# Nanobody recognition of a DUF4183 domain-containing protein

The target was a DUF4183 domain-containing protein from Bacillaceae.

Target sequence: MPAELIKLVLSASNTVSGDVNVSTVTDVAPIASRYAANVTALMILGGNTTIPATSFRDDNGNSLAAGGLPVPNTETVVNVYVNGVLQQGGLSTLSANNLLIRASILLGAPVVLEYLNFSNVTSASTATNTLAVDTVIDT

Starting nanobody, numbered sequentially along the chain: QVQLQESGGGLVEAGGSLRLSCLGSGLTSSINIMGWFRQAPGKEREFVASIYWKGGWTNYADSVKGRFTISRDNAKNTVYLQMSSLKPEDTAVYYCAGDSREDPTVWGQGTQVTVSS

Folding the sequences together gives this model.
Amino acid sequence: MPAELIKLVLSASNTVSGDVNVSTVTDVAPIASRYAANVTALMILGGNTTIPATSFRDDNGNSLAAGGLPVPNTETVVNVYVNGVLQQGGLSTLSANNLLIRASILLGAPVVLEYLNFSNVTSASTATNTLAVDTVIDT
Amino acid sequence: QVQLQESGGGLVEAGGSLRLSCLGSGLTSSINIMGWFRQAPGKEREFVASIYWKGGWTNYADSVKGRFTISRDNAKNTVYLQMSSLKPEDTAVYYCAGDSREDPTVWGQGTQVTVSS
């Protein structure tokens, strides 16, 4: 009688049970920078006001250099205050060289740029689990 | 103290050119923007052109864009207005103006420009 190979045929069924728990800690501490200027006659043209970077002073009282206005990125919120009143975002256009406001502003009125930078936001997640796998082998 | 003195005005035929100069004294540490305004008889003073002292950015009124050029020579404390393709409507007294970082706008005494047809 010829011998034949006996093949072992196995199948496995797995059942996963338990939970995964995630705890997340987010630290939000934006850095604020403020730049101030007063509107002068040479800044007003055609119903618009253009304030060059060199007309602004920083929080330390120092004048900015040409091109010295920070360029915002996706992590930056820029607020424009005219005479202490926050303006809608569409009123102005900001570049490194100047702030353009699409309105004539009263001479001598203070204009403040406020940059809120969120690049230091951190988030840390810790996961724990009670996962278990039960395996059943069928022959 | 900042003081401004204009020169270069005069009589010119339509289509002609003039170069206005504005010499400043006391400018060296505080001036941020310089420019030109003009006032025709019976009209309000209107903006013509400005130049930022650093960076060299320029701005022009629509009525003069393409015809006038503002420039500066920091070594001479002088701002220039090159006027070309002059029209009778450009007839006015032209005033130089300067802004410092913290002081009110300083004005010159004006120079007459007359454009004949």

Every structure and binding outcome described here was predicted by computation, and none was measured.

## CDR1 and CDR3 beside the target's short helices

The first variant made the swap G35S in CDR1, where the binder's glycine only grazed target L42. Relative to the starting design, G35S was predicted to be detrimental to binding. The variant could not be placed reliably on the target. Glycine has no side chain, so even serine may have taken up room that the leucine needed.

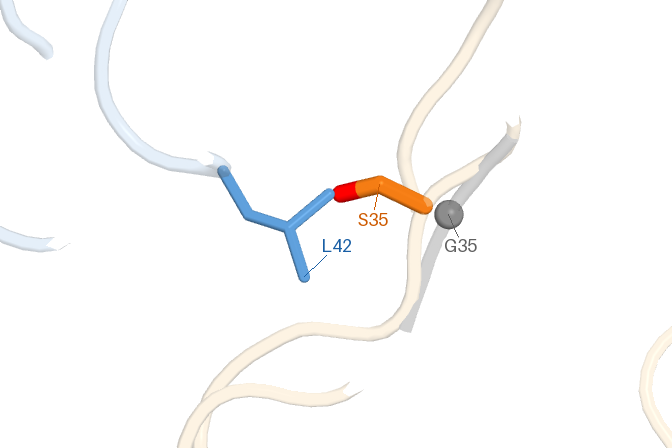
G35S beside target L42, laid onto the earlier design's pose, with the old side chain gray, the new one orange and target residues blue. In every panel, a dashed line is a polar contact in that particular model; the text goes by what most predictions agree on, which may be fewer bonds.

The next variant combined N32E in CDR1 with E102Q in CDR3. Binder N32 had hydrogen-bonded to target T54 and S55, and binder E102 had formed a salt bridge with target R57. In a word, the prediction for the pair was worse. No dependable pose emerged. Either the longer, charged side chain at 32 or the loss of charge at 102 could have been responsible.

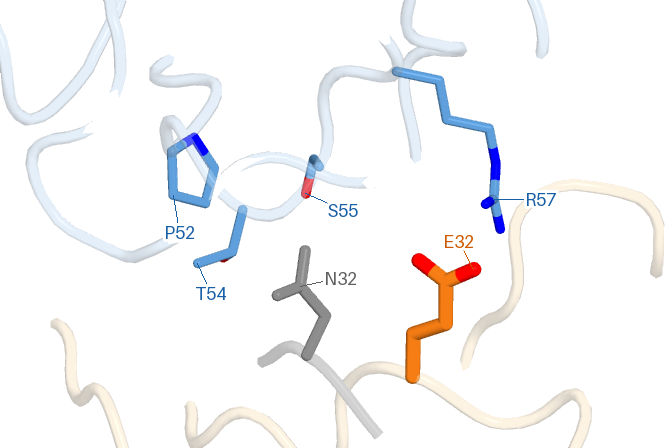
N32E with target P52, T54, S55 and R57.

I33D and R101M were then tried together. Binder I33 had rested on target L42, M43 and P52, while binder R101 packed against and hydrogen-bonded to target S63. The variant's predicted binding underperformed the running best, and its position on the target was uncertain. Burying aspartate among nonpolar side chains is usually costly, but methionine also could not have kept the arginine's hydrogen bond.

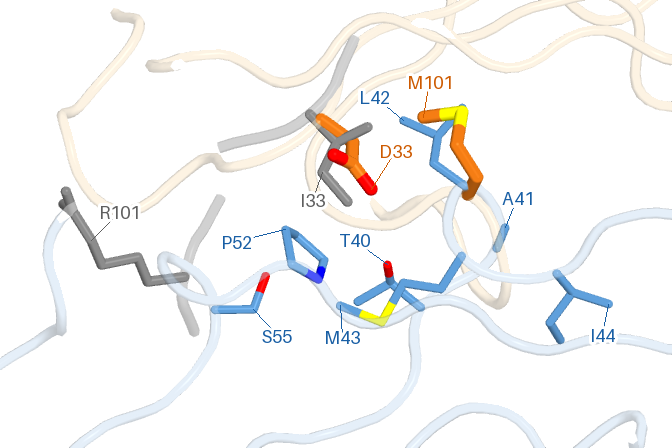
I33D and R101M laid onto the earlier design's pose, near target L42, M43 and P52.

Another variant paired D99E with T105Q in CDR3. Binder D99 had hydrogen-bonded to target T40 and packed against T40 and L42, whereas binder T105 only brushed target T40 and A41. These swaps were judged likely to be detrimental to binding, and they left no trustworthy model of the complex. Glutamate preserved the charge, so its extra length may have mattered, although the glutamine could also have contributed.

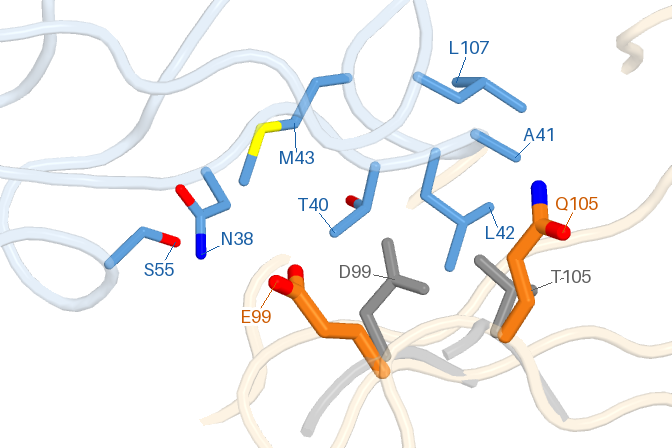
D99E and T105Q laid onto the earlier design's pose, near target T40, A41 and L42.

The following variant carried I33V, Y52D and D99I. Binder I33 and D99 flanked target L42, and binder Y52, in CDR2, lay against target P52. Summed up in a word, the predicted effect was worse. The binding mode was unresolved. The swaps shortened a hydrophobic side chain, removed an aromatic ring and eliminated a hydrogen-bonding group, and their effects could not be separated.

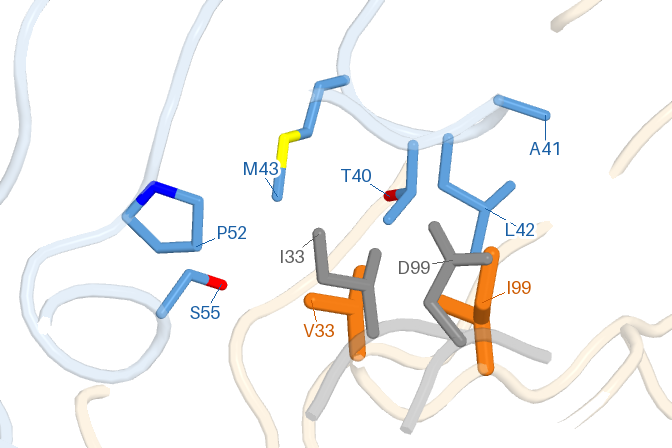
D99I and I33V with target T40, L42, M43 and P52.

N32T was tested alone, replacing the binder asparagine that lay on target T54 and hydrogen-bonded to T54 and S55. This variant's predicted binding far outperformed the running best, and the swap was carried forward. Threonine kept the packing on T54 without those hydrogen bonds, while binder Y52 gained a hydrogen bond to target N98. A compact, branched side chain may have let the neighbouring loops settle more favorably, which suggested that fit mattered more here than local hydrogen bonding.

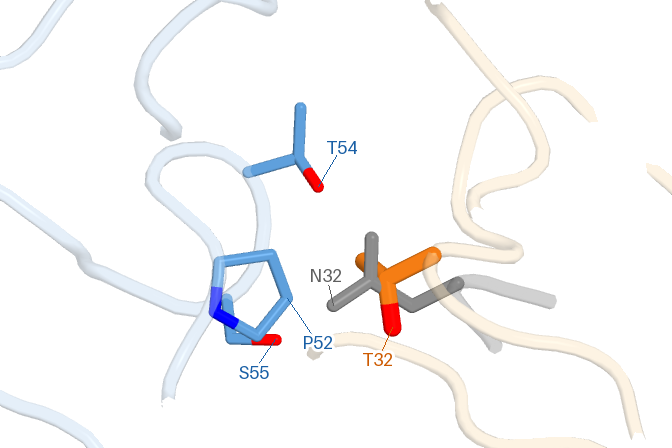
N32T with target P52, T54 and S55.

## The wider face around target L42, P52 and R57

On the new running best, T32Y, Y52H and G98I were introduced together. Binder T32 had packed on target T54, binder Y52 had engaged target P52 and N98, and binder G98 lightly touched target L42. The combination was predicted to be strongly detrimental to binding. No convincing pose was found. Added bulk at 32 or 98 may have crowded the interface, or the smaller, more polar histidine may have covered the proline poorly.

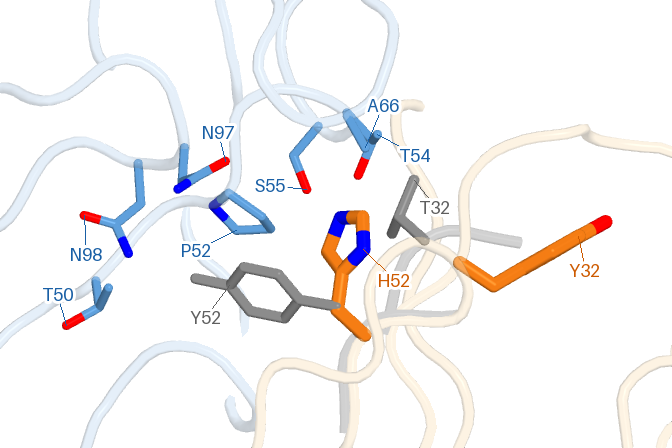
Y52H and T32Y laid onto the earlier design's pose, near target P52, T54 and N98.

D103N removed the charge from a binder CDR3 residue that had no persistent contact with the target. The one-word summary of this prediction was neutral, and the running best was retained. Asparagine likewise made no lasting contact, which probably explained the indifference.

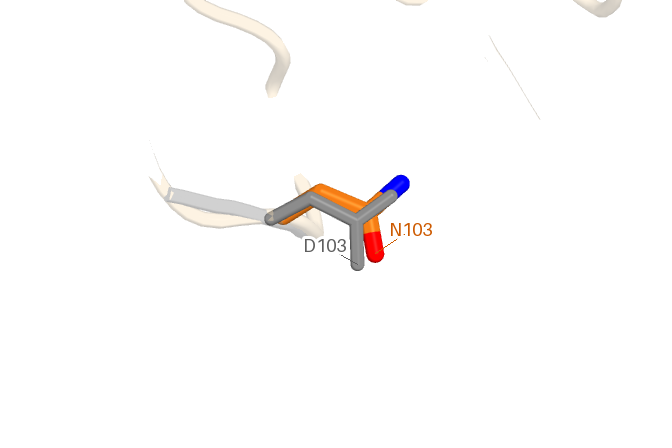
D103N, with no target residue near enough to be drawn.

The next variant combined T32N, D99I and R101S, at binder positions that contacted target T54, T40 and L42, and S63, respectively. Its modelled binding fell far short of the running best, with no reliable placement on the target. Restoring asparagine reversed the earlier large gain and might have been enough to explain the result, so little could be concluded about the CDR3 swaps.

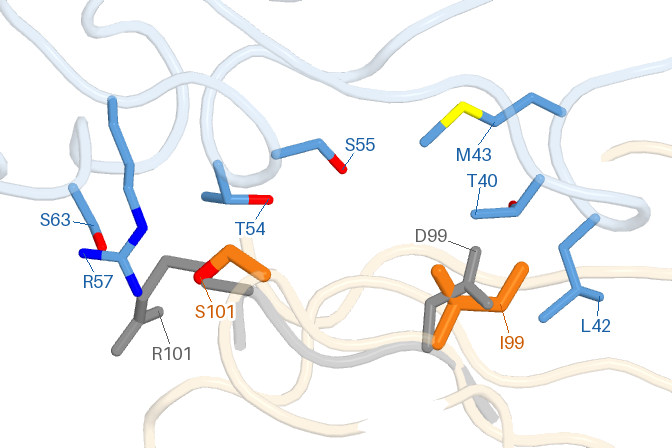
D99I and R101S laid onto the earlier design's pose, near target T40, L42 and S63.

D99M changed only the binder aspartate that hydrogen-bonded to target T40 and packed beside L42. Relative to the running best, it was expected to be highly detrimental to binding. The complex could no longer be modelled with confidence. Methionine might seem a natural neighbour for leucine, but it is longer than aspartate and a poor hydrogen-bond partner. Together with the earlier glutamate and isoleucine variants, this suggested a need for a short, polar side chain.

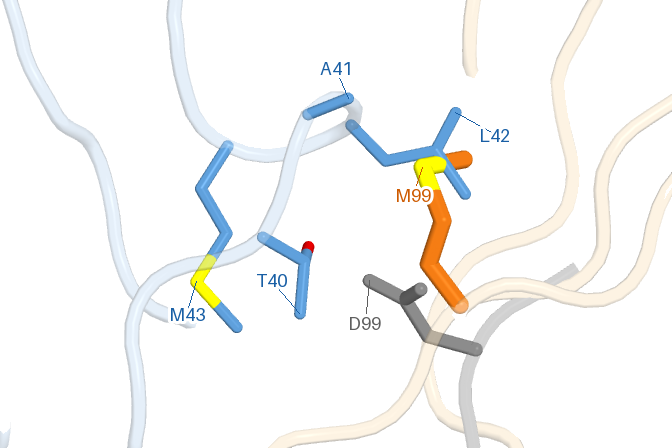
D99M laid onto the earlier design's pose, near target T40, A41, L42 and M43.

T32I was then paired with S50K in CDR2. Binder T32 had rested on target T54, and binder S50 had scarcely reached target L42. In a word, the computed outcome was worse. Isoleucine packed on target P52 as well as T54, and lysine packed on L42 and hydrogen-bonded to its backbone. However, binder I33 lost target M43, binder Y52 lost its bond to target N98, and binder R101 exchanged its bond to target S63 for one to the backbone of L64. The larger side chains apparently made their contacts at the expense of the surrounding fit.

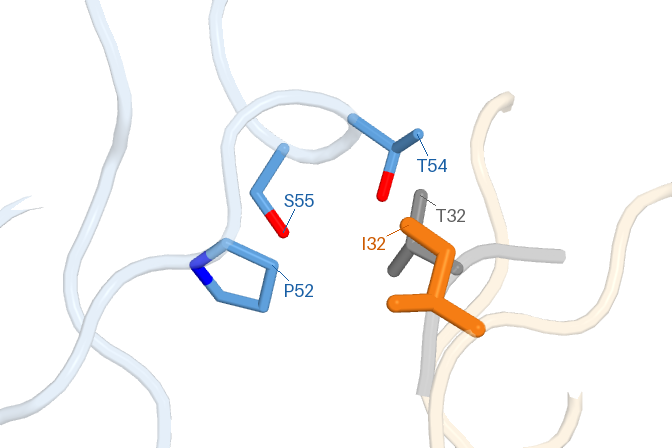
T32I with target P52, T54 and S55.

M34F altered a binder CDR1 residue that had only marginal contact with target L42. The variant's predicted binding greatly underperformed the running best, and no credible pose remained. So slight a contact did not explain the loss. This position usually points into a nanobody's core, where a rigid ring might have displaced the loop carrying I33.

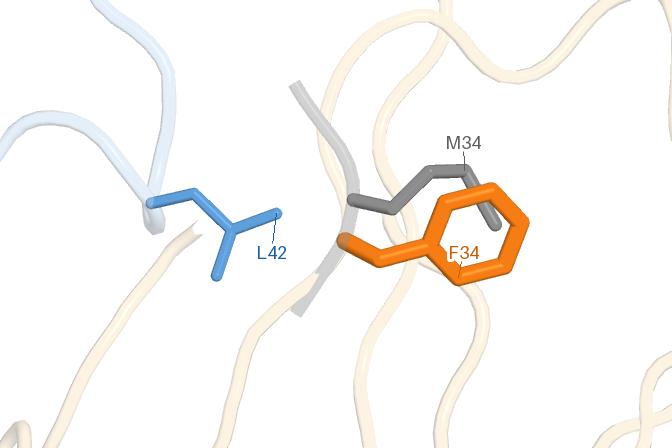
M34F beside target L42.

T32S, G98L and E102Q followed as one variant. Binder T32 had packed on target T54, G98 had grazed target L42, and E102 had paired with target R57. The set was predicted to be very detrimental to binding. Serine hydrogen-bonded to target T54 and S55, leucine still only skimmed L42, and glutamine made little contact with R57. The hydrogen bonds from binder Y52 to target N98 and from binder R101 to target S63 also disappeared. As with asparagine, hydrogen bonding from position 32 accompanied a poorer result, although the lost salt bridge was an equally plausible cause.

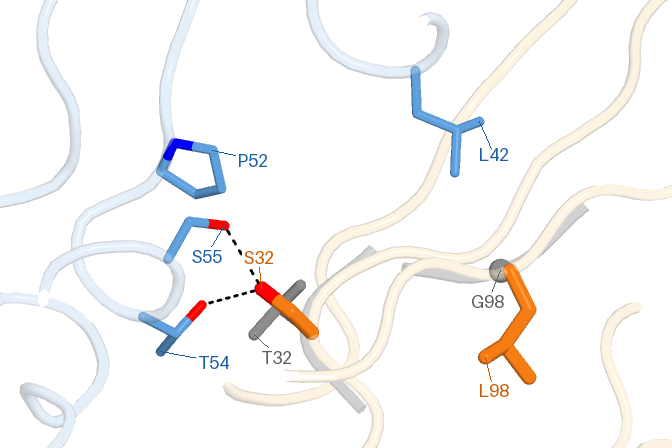
T32S and G98L with target L42, P52, T54 and S55.

E102L on its own replaced the binder glutamate that formed the salt bridge with target R57. The prediction, put briefly, was much worse. Leucine hardly touched the arginine and offered it no polar partner. This suggested that the salt bridge was an important anchor for CDR3 as the loop then sat.

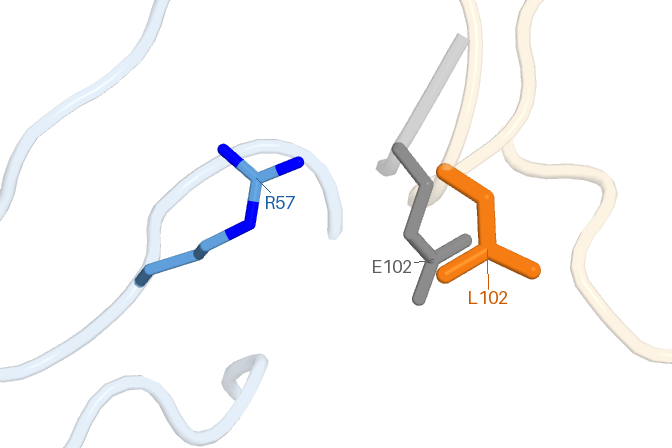
E102L beside target R57.

## CDR2 and CDR3 along the target's strands and loops

Y52E was combined with D99M. Binder Y52 had packed on target P52 and hydrogen-bonded to N98, and binder D99 had contacted target T40 and L42. The variant's computed binding lagged far behind the running best, and its pose was indeterminate. Since D99M had been very unfavorable alone, the glutamate's own effect remained unknown.

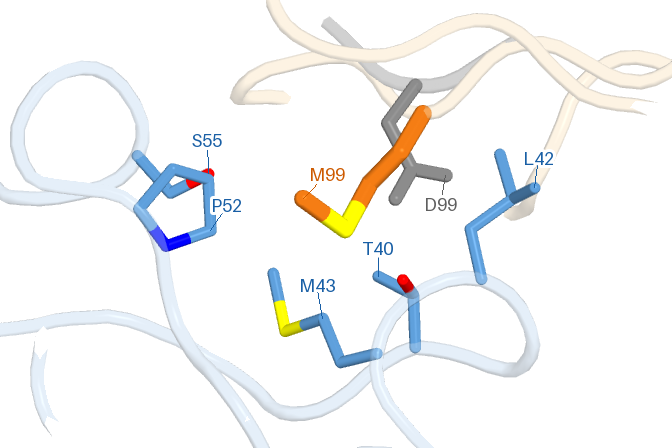
D99M laid onto the earlier design's pose, near target T40, L42 and M43.

Y52R changed only the binder tyrosine that met target P52 and N98. It was judged likely to be severely detrimental to binding, and no well-defined complex was obtained. Arginine can donate hydrogen bonds, but a flexible, charged side chain was probably a poor substitute for an aromatic face against proline.

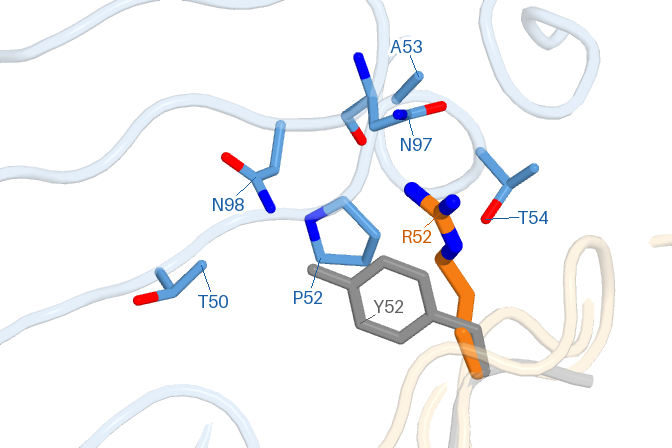
Y52R laid onto the earlier design's pose, near target T50, P52 and N98.

K54D in CDR2 was tried together with D103N. Binder K54 had just reached target A66, and binder D103 had no stable contact. In a word, the prediction was better, and both swaps were carried forward. The aspartate packed on A66, while N103 still had no steady partner. Binder Y52 gave up its bond to target N98, instead packing on target T50 and hydrogen-bonding to its backbone. Binder R101 lost its bond to target S63 and packed on target T54. Because D103N had been neutral alone, K54D was the likelier cause, perhaps because a shorter side chain let CDR2 sit closer, though a joint effect was possible.

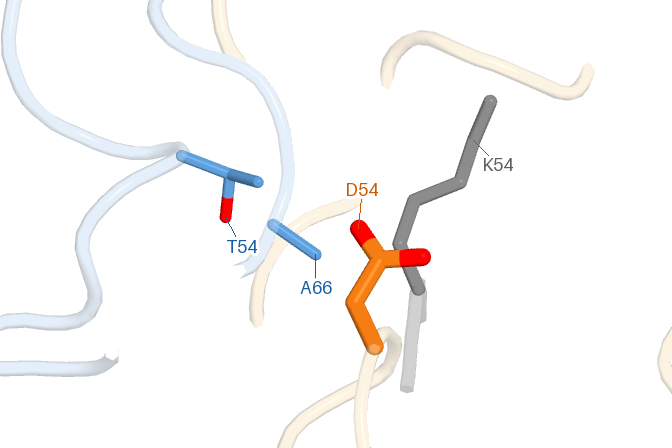
K54D with target T54 and A66.

The next variant carried Y52F, E102R and P104E. In the running best, binder Y52 packed on target T50 and P52 and hydrogen-bonded to the T50 backbone, E102 by now only brushed target R57, and P104 had no lasting contact. This variant's predicted binding outperformed the running best, and all three swaps were kept.

Phenylalanine retained the packing without the hydrogen bond, suggesting that the ring was what mattered. Binder R102 scarcely touched R57, and E104 had no steady partner. Binder N103, however, now packed on target N38 and hydrogen-bonded to the backbones of target N38 and S55. Binder N59 lost its contact with target L45, and the backbone of binder R101 lost a hydrogen bond to R57. Removing the proline may have freed CDR3 to present N103, and the charge reversal may have been tolerated because the salt bridge had already faded. No single swap could be credited.

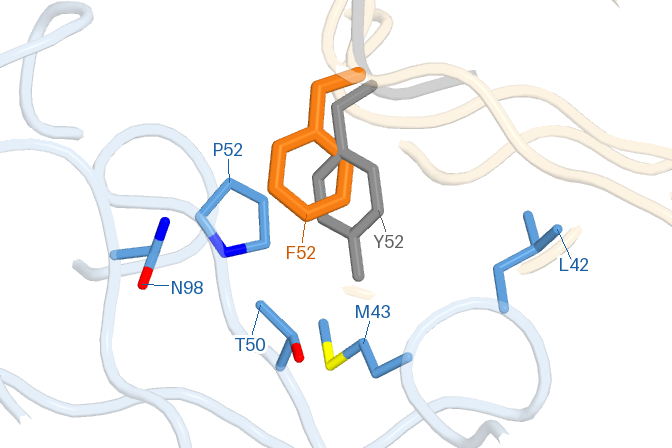
Y52F with target L42, M43, T50, P52 and N98.

## What the target wants from a binder

The best design overall carried N32T, Y52F, K54D, E102R, D103N and P104E. It was predicted to bind far better than the starting nanobody, with a confidently modelled interface.

Final sequence: QVQLQESGGGLVEAGGSLRLSCLGSGLTSSITIMGWFRQAPGKEREFVASIFWDGGWTNYADSVKGRFTISRDNAKNTVYLQMSSLKPEDTAVYYCAGDSRRNETVWGQGTQVTVSS

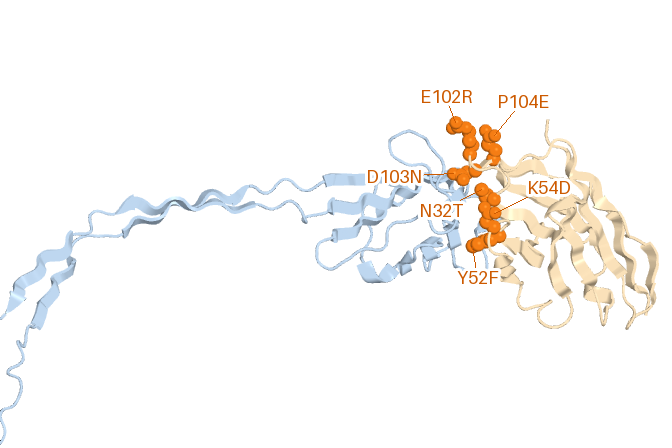
The whole final complex, with the target pale blue, the binder pale orange and the side chains that differ from the start as orange spheres.

The predictions favored a close-fitting nonpolar surface around target L42. Binder I33 covered target L42, M43 and P52, binder F37 and A97 also met L42, and binder F47 lay on target L45, although none of these was tested alone. Beside this patch, the models preferred aspartate at binder 99 to hydrogen-bond with target T40, a compact threonine at 32 against target T54, and a phenylalanine or tyrosine ring at 52 over target T50 and P52.

At the edges, they favored a short aspartate at binder 54 against target A66 and polar side chains in CDR3. In the final model, binder R101 packed on target T54 and S63 and hydrogen-bonded to the L64 backbone, while binder N103 hydrogen-bonded to target R57 and the backbones of N38 and S55. Target R57 appeared to want a polar partner, supplied first by E102 and finally by N103.

The predictions argued against enlarging binder M34 or G35, placing charge at 52, making 99 longer or hydrophobic, and removing E102 while its salt bridge was intact. Variants with bulkier residues at 32, 50 or 98 also fared poorly, though only in combination with other swaps. Throughout, an added hydrogen bond or contact was a poor guide to predicted binding unless the surrounding fit was preserved.